User: My target is a division inhibitor protein from Stappiaceae, possibly just one domain of it: MARPKVENAEIRESLLQAAEHRLRRQGSPRFSVTDLAADCRMSQSNVYRFFPNKAALMAGLAERWFEDVEVALQVEISAAESWQSKLAAFVRVQLVIKSERFDDDPDLFRAYLTLAGEHPEPVTIHVSRLRKMLEGILGAVFEGCELKRACELVEDATQLFRDPFLIARLRPRCTEERAEAVLAAVLSELEHPLVR

My starting binder is this nanobody: QVQLVESGGGLVQAGGSLRLSCAASGFTALLKSIAWFRRAPGKEREFVAAIRWARGVTFYTDSVKGRFTISRDHAKNTVSLQMNSLRPEDTAVYYCAAARGYYDYDDPDDYDYWGQGTRVTVSA

Folding the sequences together gives this model.
Amino acid sequence: MARPKVENAEIRESLLQAAEHRLRRQGSPRFSVTDLAADCRMSQSNVYRFFPNKAALMAGLAERWFEDVEVALQVEISAAESWQSKLAAFVRVQLVIKSERFDDDPDLFRAYLTLAGEHPEPVTIHVSRLRKMLEGILGAVFEGCELKRACELVEDATQLFRDPFLIARLRPRCTEERAEAVLAAVLSELEHPLVR
Amino acid sequence: QVQLVESGGGLVQAGGSLRLSCAASGFTALLKSIAWFRRAPGKEREFVAAIRWARGVTFYTDSVKGRFTISRDHAKNTVSLQMNSLRPEDTAVYYCAAARGYYDYDDPDDYDYWGQGTRVTVSA
Repeated sequence: MARPKVENAEIRESLLQAAEHRLRRQGSPRFSVTDLAADCRMSQSNVYRFFPNKAALMAGLAERWFEDVEVALQVEISAAESWQSKLAAFVRVQLVIKSERFDDDPDLFRAYLTLAGEHPEPVTIHVSRLRKMLEGILGAVFEGCELKRACELVEDATQLFRDPFLIARLRPRCTEERAEAVLAAVLSELEHPLVR
Repeated sequence: QVQLVESGGGLVQAGGSLRLSCAASGFTALLKSIAWFRRAPGKEREFVAAIRWARGVTFYTDSVKGRFTISRDHAKNTVSLQMNSLRPEDTAVYYCAAARGYYDYDDPDDYDYWGQGTRVTVSA
């Protein structure tokens, strides 16, 4: 039986849940591994087994927050058949998840933005993964310099619907209707490369 | 926006097995957790098992550990509960529930979407 491995996954998730409760309550990542040990009624040494320092704990929170978007994207992109519908999913899934998170708990959303700003490594990894997904989609029809150009066009044109800082600031503009209009223009440009 | 439909309930003898299924439809990308709760006659709903949708981390109430297994299938948008070594005290209506947040996995008030339930009867 792999009883210790199952218990470790449960314990790690419980610690991240407690950390999220503190993040929401405080509006910032100003809490410690020791605070979590008290919240979870665990020894400090047992908590350090999962998160050896504050930076590791904050990275774990950020990673979990991004992972939900990444998994949802992988699922929805895989379910779409054409590269055009995969591209639509790449934009729409990010918009819907992030805007719903903001609408549900804007204070927690802003606390995660603060956390992300203070701990850039998980953000860099997340952004790289998103770019690789986009390259996978557009790689069906573009290669080399044209692939790079197509990815940059999509990223630049759709940033309002994918960037959580913009969603938090400009929420009324971050709508599916507006995203669809921008995407239609981008698809038109990509499908008619004669002039580009 | 998300709908949940349970299936697989029925009558089974003690020591037997059943497999429940929960089919999710709509925009399931919002879901963080799916769980099974049950309500025995004359009792309140109680937590049975939960699974975190993205990573597949699982939780079980103590009385079902080692007997029940929760699993999910992203491609089919389903969550299953394999119930082995069933006992008469497992008799209940079993409900599938889904949450948009990482709140308490065993608190029914934290679940946003609910199925209609499927009846499981375990005879002596």

How does it sit on the target?

Reply: All structures and binding outcomes here are computed rather than measured. Numbering is sequential along each chain, not an antibody scheme.

The nanobody lies across a helical, largely acidic surface. In CDR1, Phe27 rests on target Val96 and Leu30 on target Glu100. In CDR2, Arg52 and Arg55 form salt bridges with target Glu13 and Glu67, Ala54 meets target Val71, and Val57 and Phe59 together cover target Glu10 and Glu13. Framework His74 touches target Val75, while Arg100 in CDR3 pairs with target Glu100 and Asp104.

User: Is the K32L variant better, worse, or the same as the starting design for binding?

Reply: Better, by prediction. Binder Lys32 only grazes target Asp68, whereas leucine settles against it, and binder Leu30 gains contact with target Val96. Close packing seems more useful here than an unpaired charge. This variant becomes the parent sequence.

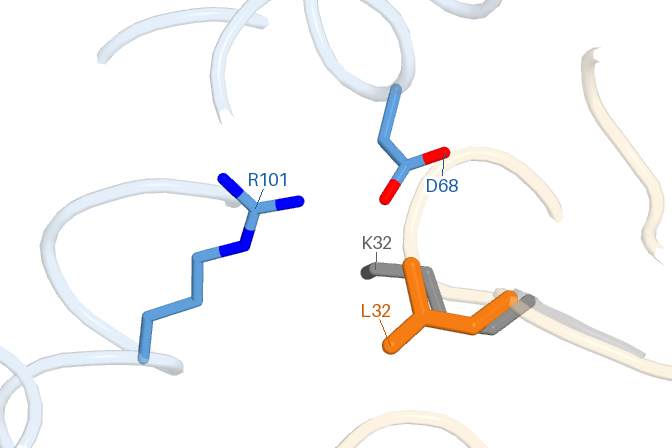
K32L beside target Asp68 and Arg101, with the old side chain gray, the new one orange and target residues blue. The close-ups each come from a single predicted structure, whose polar contacts are dashed; a bond that most other predictions lack is treated as absent in the text.

User: What's the binding verdict on A29S?

Reply: Unfavorable: weaker predicted binding. Binder Ala29 rests on target Ile97, while serine meets target Ala72 and hydrogen-bonds to Glu76. That polar contact apparently fails to repay the lost hydrophobic one, so alanine stays.

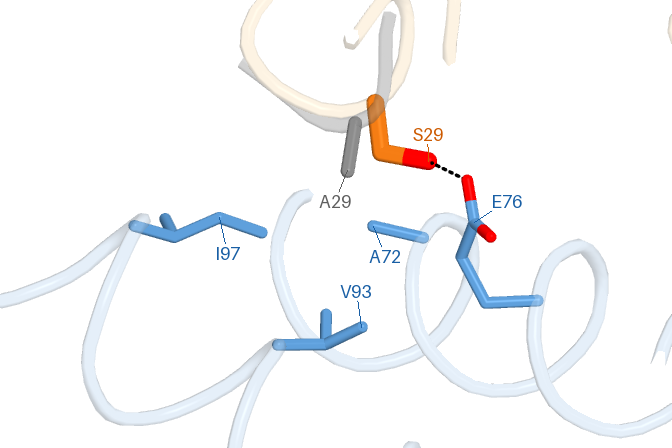
A29S with target Ala72, Glu76, Val93 and Ile97.

User: True or false: the Y103R variant binds less tightly than the parent sequence.

Reply: False; predicted binding is roughly equal. Binder Tyr103 skims target Glu13 and Gln17. Arginine makes a backbone hydrogen bond with Gln17 but approaches the positive target Arg24. Binder Arg52 and Tyr102 also change partners, so gains and losses may cancel. The mutation is not kept.

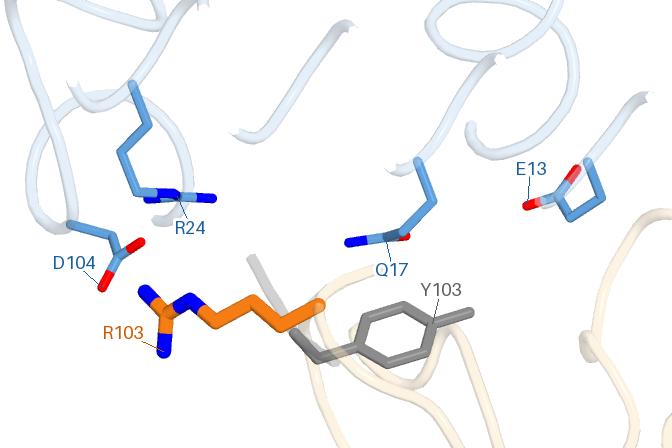
Y103R with target Glu13, Gln17, Arg24 and Asp104.

User: Quick sanity check on A54R: gain, loss, or wash?

Reply: A large predicted loss. Binder Ala54 fits against target Val71, and with arginine no reliable bound arrangement emerges. The spot probably lacks room for a long, charged side chain.

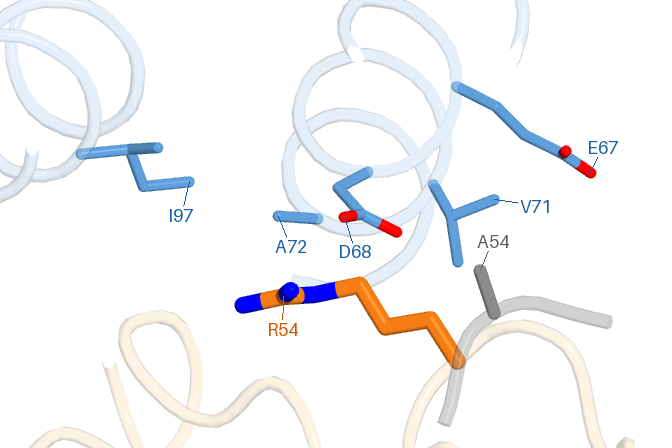
A54R with target Glu67, Asp68, Val71, Ala72 and Ile97.

User: If G101Y were made, would binding suffer?

Reply: Yes, it is expected to suffer. Binder Gly101 has no stable partner, and tyrosine reaches target Asp104. However, neighboring binder Tyr102 leaves target Glu20 and His21 for Gln17, suggesting that the added bulk disturbs the loop.

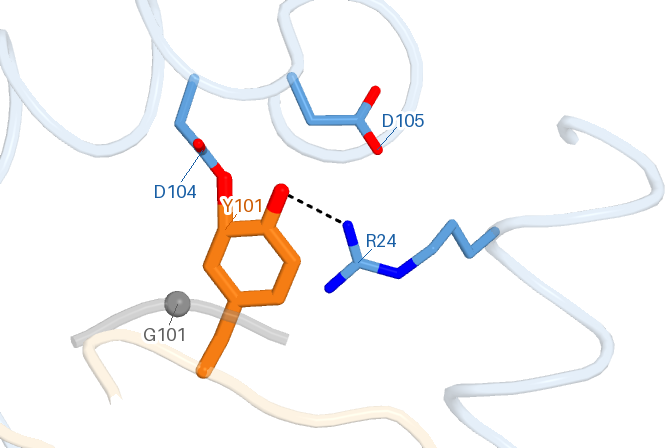
G101Y with target Arg24, Asp104 and Asp105.

User: Say whether combining V57A, F59I and Y105D hurts or helps binding.

Reply: It hurts badly in the predictions. In the parent sequence, Val57 and Phe59 cover target Glu10 and Glu13, Val57 also meets target Ala9, and Tyr105 brushes target Gln17. The variant cannot be placed with confidence. Lost packing is plausible, but this step isolates no single mutation.

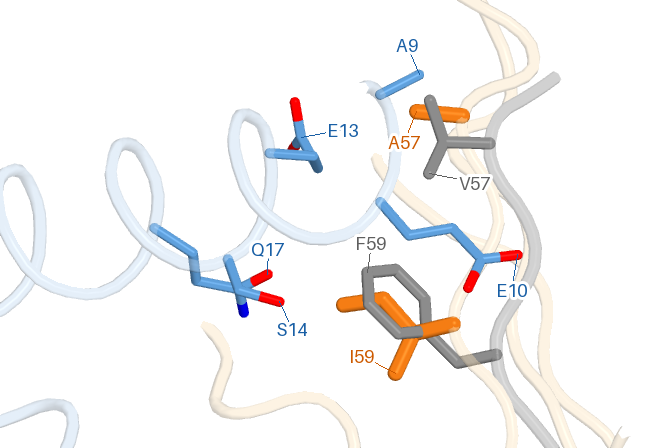
F59I and V57A with target Ala9, Glu10, Glu13, Ser14 and Gln17.

User: Is a variant with R55H, Y102F and Y103E better, worse, or the same as the parent sequence?

Reply: Far worse, as modelled, and its placement is uncertain. Binder Arg55 normally pairs with target Glu63 and Glu67, Tyr102 hydrogen-bonds to target His21, and Tyr103 makes only glancing contact. Losing a positive charge, removing a hydroxyl and adding an acid near target Glu13 could each contribute.

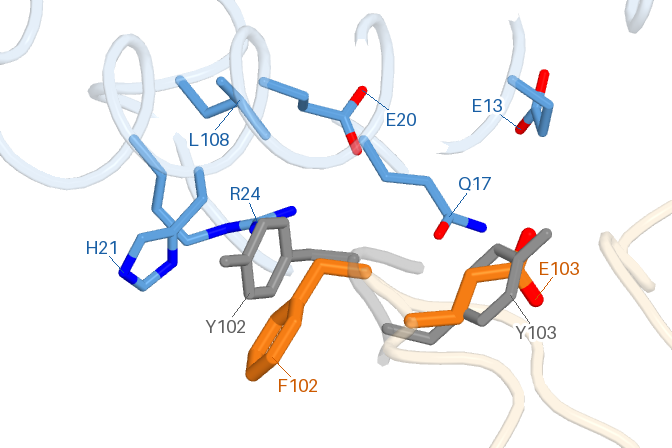
Y102F and Y103E with target Glu13, Gln17, Glu20, His21, Arg24 and Leu108.

User: What's the verdict on R100Y?

Reply: Unfavorable: much weaker predicted binding. Binder Arg100 forms a salt bridge with target Asp104, which tyrosine cannot do, and the variant finds no convincing fit. This acidic patch appears to want a positive partner.

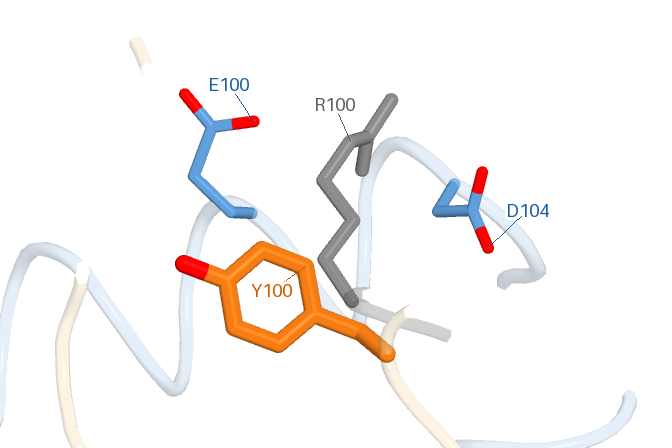
R100Y laid onto the earlier design's pose, with target Glu100 and Asp104.

User: True or false: A29S, A54V and Y102L together weaken binding.

Reply: True, and the predicted drop is large. The original binder residues meet target Ile97, Val71 and the Glu20, His21 and Arg24 cluster, respectively; the new contacts are too uncertain to describe. A29S is unfavorable alone, but the other mutations' shares cannot be separated.

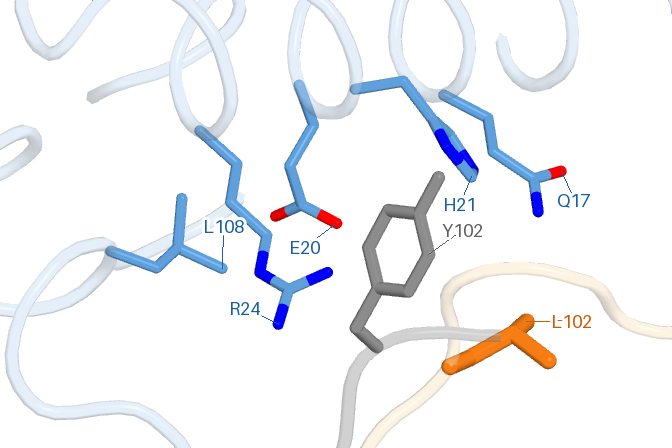
Y102L with target Gln17, Glu20, His21, Arg24 and Leu108.

User: Quick check on R100K: gain, loss, or wash?

Reply: A predicted gain. Binder Arg100 pairs with target Asp104, whereas lysine pairs with target Glu100. The charge survives, unlike with tyrosine, and lysine's smaller tip may suit the local geometry better. R100K joins K32L in the parent sequence.

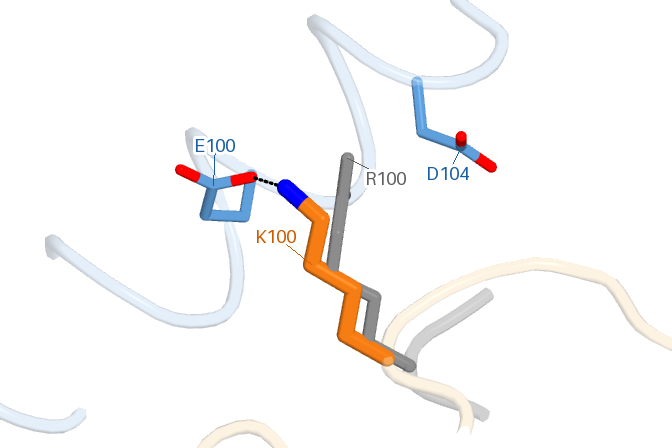
R100K with target Glu100 and Asp104.

User: If A29Y, V57M and Y102E were made, would binding suffer?

Reply: Yes, severely, according to the predictions. Binder Ala29 now lies against target Glu76, while Val57 and Tyr102 keep their earlier partners. The variant yields no trustworthy structure of the complex. Crowding at binder position 29 or 57, or repulsion from target Glu20, might be responsible.

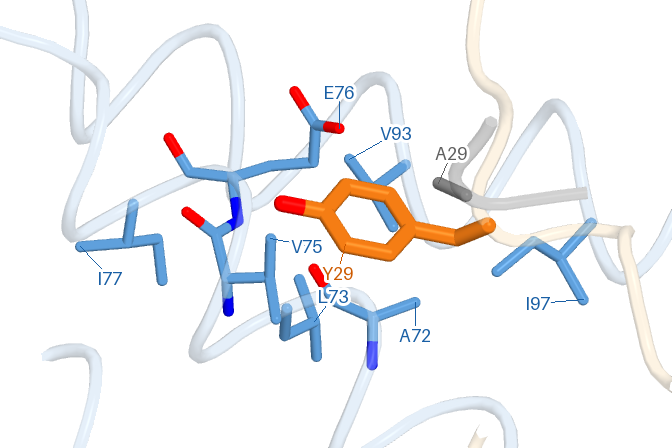
A29Y laid onto the earlier design's pose, with target Ala72, Leu73, Val75, Glu76, Ile77, Val93 and Ile97.

User: Say whether R52T hurts or helps.

Reply: Neither, as computed. Binder Arg52 bridges to target Glu13 and Asp68 but presses against the positive target Arg64. Threonine simply rests on Glu13. Binder Arg55 takes over both the Glu13 salt bridge and the closeness to Arg64, which may explain the even result. The parent sequence is unchanged.

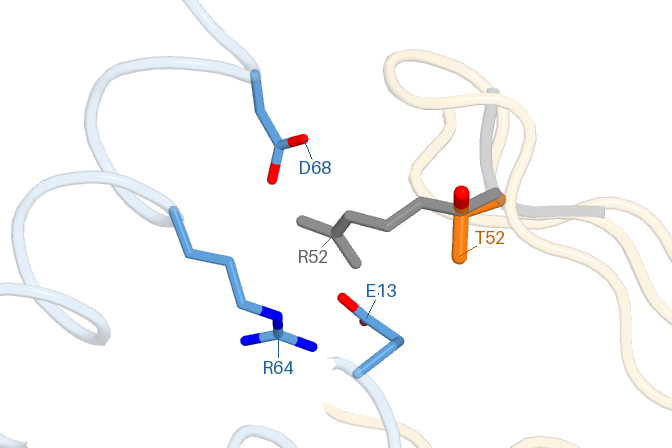
R52T with target Glu13, Arg64 and Asp68.

User: Is Y102D better, worse, or the same?

Reply: Worse, by prediction. Binder Tyr102 spans target Glu20, His21 and Arg24, hydrogen-bonding to His21. Aspartate gains a salt bridge with Arg24 but loses His21 and sits near the negative Glu20. Binder Ala29 also leaves target Glu76. The new charge pair seems a poor trade for the ring.

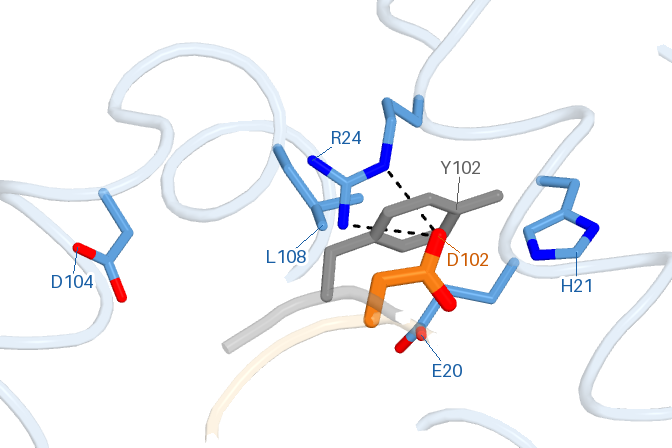
Y102D with target Glu20, His21, Arg24, Asp104 and Leu108.

User: What's the binding verdict on T58Y?

Reply: Unfavorable: far weaker modelled binding. Binder Thr58 hardly reaches target Glu10, while tyrosine leans on target Val6. Binder Arg52 shifts its packing from target Arg64 to Glu13, and binder Arg55 approaches both. These contacts do not clearly explain so large a drop.

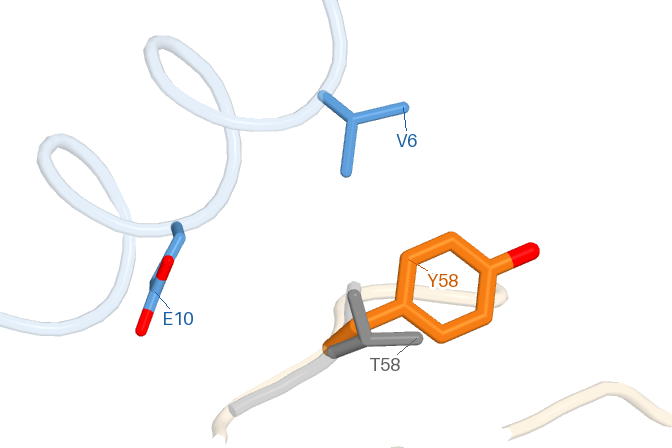
T58Y with target Val6 and Glu10.

User: True or false: the Y102N variant binds less tightly than the parent sequence.

Reply: True, it is predicted to bind less tightly. Asparagine still touches target Glu20 and Arg24 and adds Leu108, but loses tyrosine's contacts with target His21. Since neutral asparagine and charged aspartate both fall short, losing the large aromatic side chain is the likelier common cause.

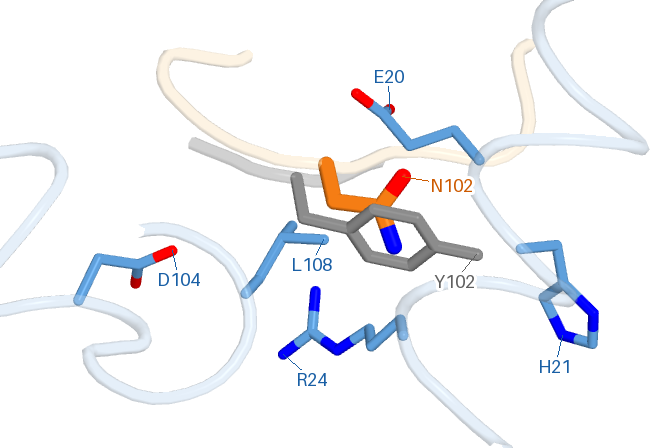
Y102N with target Glu20, His21, Arg24, Asp104 and Leu108.

User: Quick check on S33T, R52T and D110N together: gain, loss, or wash?

Reply: A predicted gain, and all three enter the parent sequence. Binder Thr52 rests on target Glu13, giving up arginine's salt bridges and its closeness to target Arg64. Binder positions 33 and 110 have no lasting target contact before or after.

Elsewhere, binder Tyr102 meets target Arg64 and hydrogen-bonds to Asp68, binder Ala29 returns from target Glu76 to Ile97, and binder Phe27 loses target Arg92 and Val93. R52T alone is neutral, so the others may act indirectly, but this step credits no single mutation.

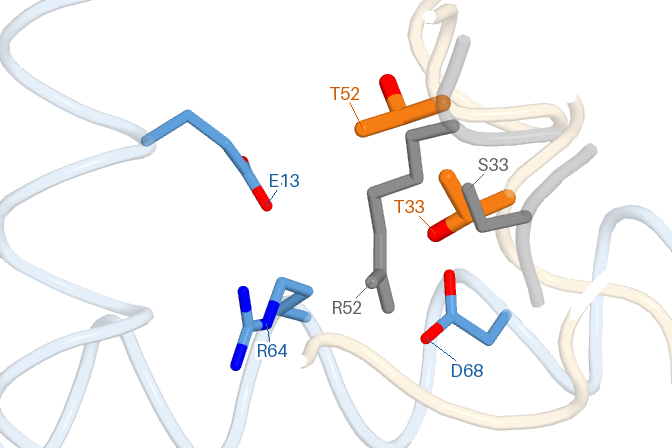
R52T and S33T with target Glu13, Arg64 and Asp68.

User: Which design ranks best overall?

Reply: The one carrying K32L, S33T, R52T, R100K and D110N: QVQLVESGGGLVQAGGSLRLSCAASGFTALLLTIAWFRRAPGKEREFVAAITWARGVTFYTDSVKGRFTISRDHAKNTVSLQMNSLRPEDTAVYYCAAAKGYYDYDDPDNYDYWGQGTRVTVSA

Its predicted binding is far better than the starting design's, and its interface is modelled with confidence.

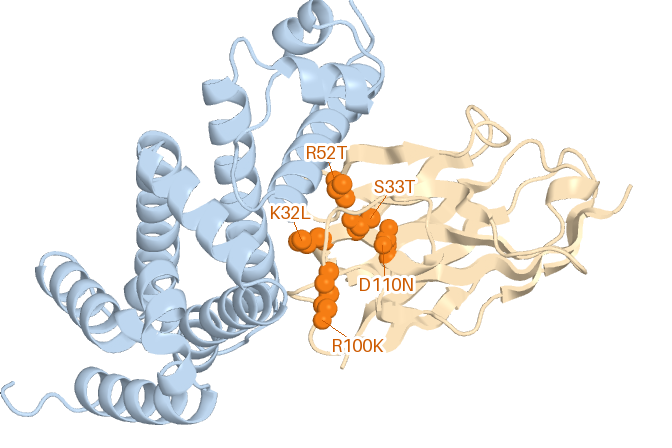
The whole final complex, with the target pale blue, the binder pale orange and side chains that differ from the start as orange spheres.

User: What does this target want from a binder?

Reply: The predictions favor close packing with selectively placed positive charge. Binder Phe27, Ala29 and Leu30 cover target Val96, Ile97 and Glu100, with alanine preferred over serine at 29. Leucine suits binder position 32 despite facing target Asp68. Small binder Ala54 fits target Val71 alongside framework His74. Hydrophobic binder Val57 and Phe59 cover the helix around target Glu10 and Glu13, and binder Arg55 pairs with target Glu67, though these three are only tested in combinations.

In CDR3, the predictions favor lysine at 100, glycine at 101 and tyrosine at 102, although the Lys100 salt bridge is not evident in the final complex. Binder position 52 needs no charge. They disfavor bulky replacements at 54, 58 and 101, tyrosine at 100, and short polar side chains at 102.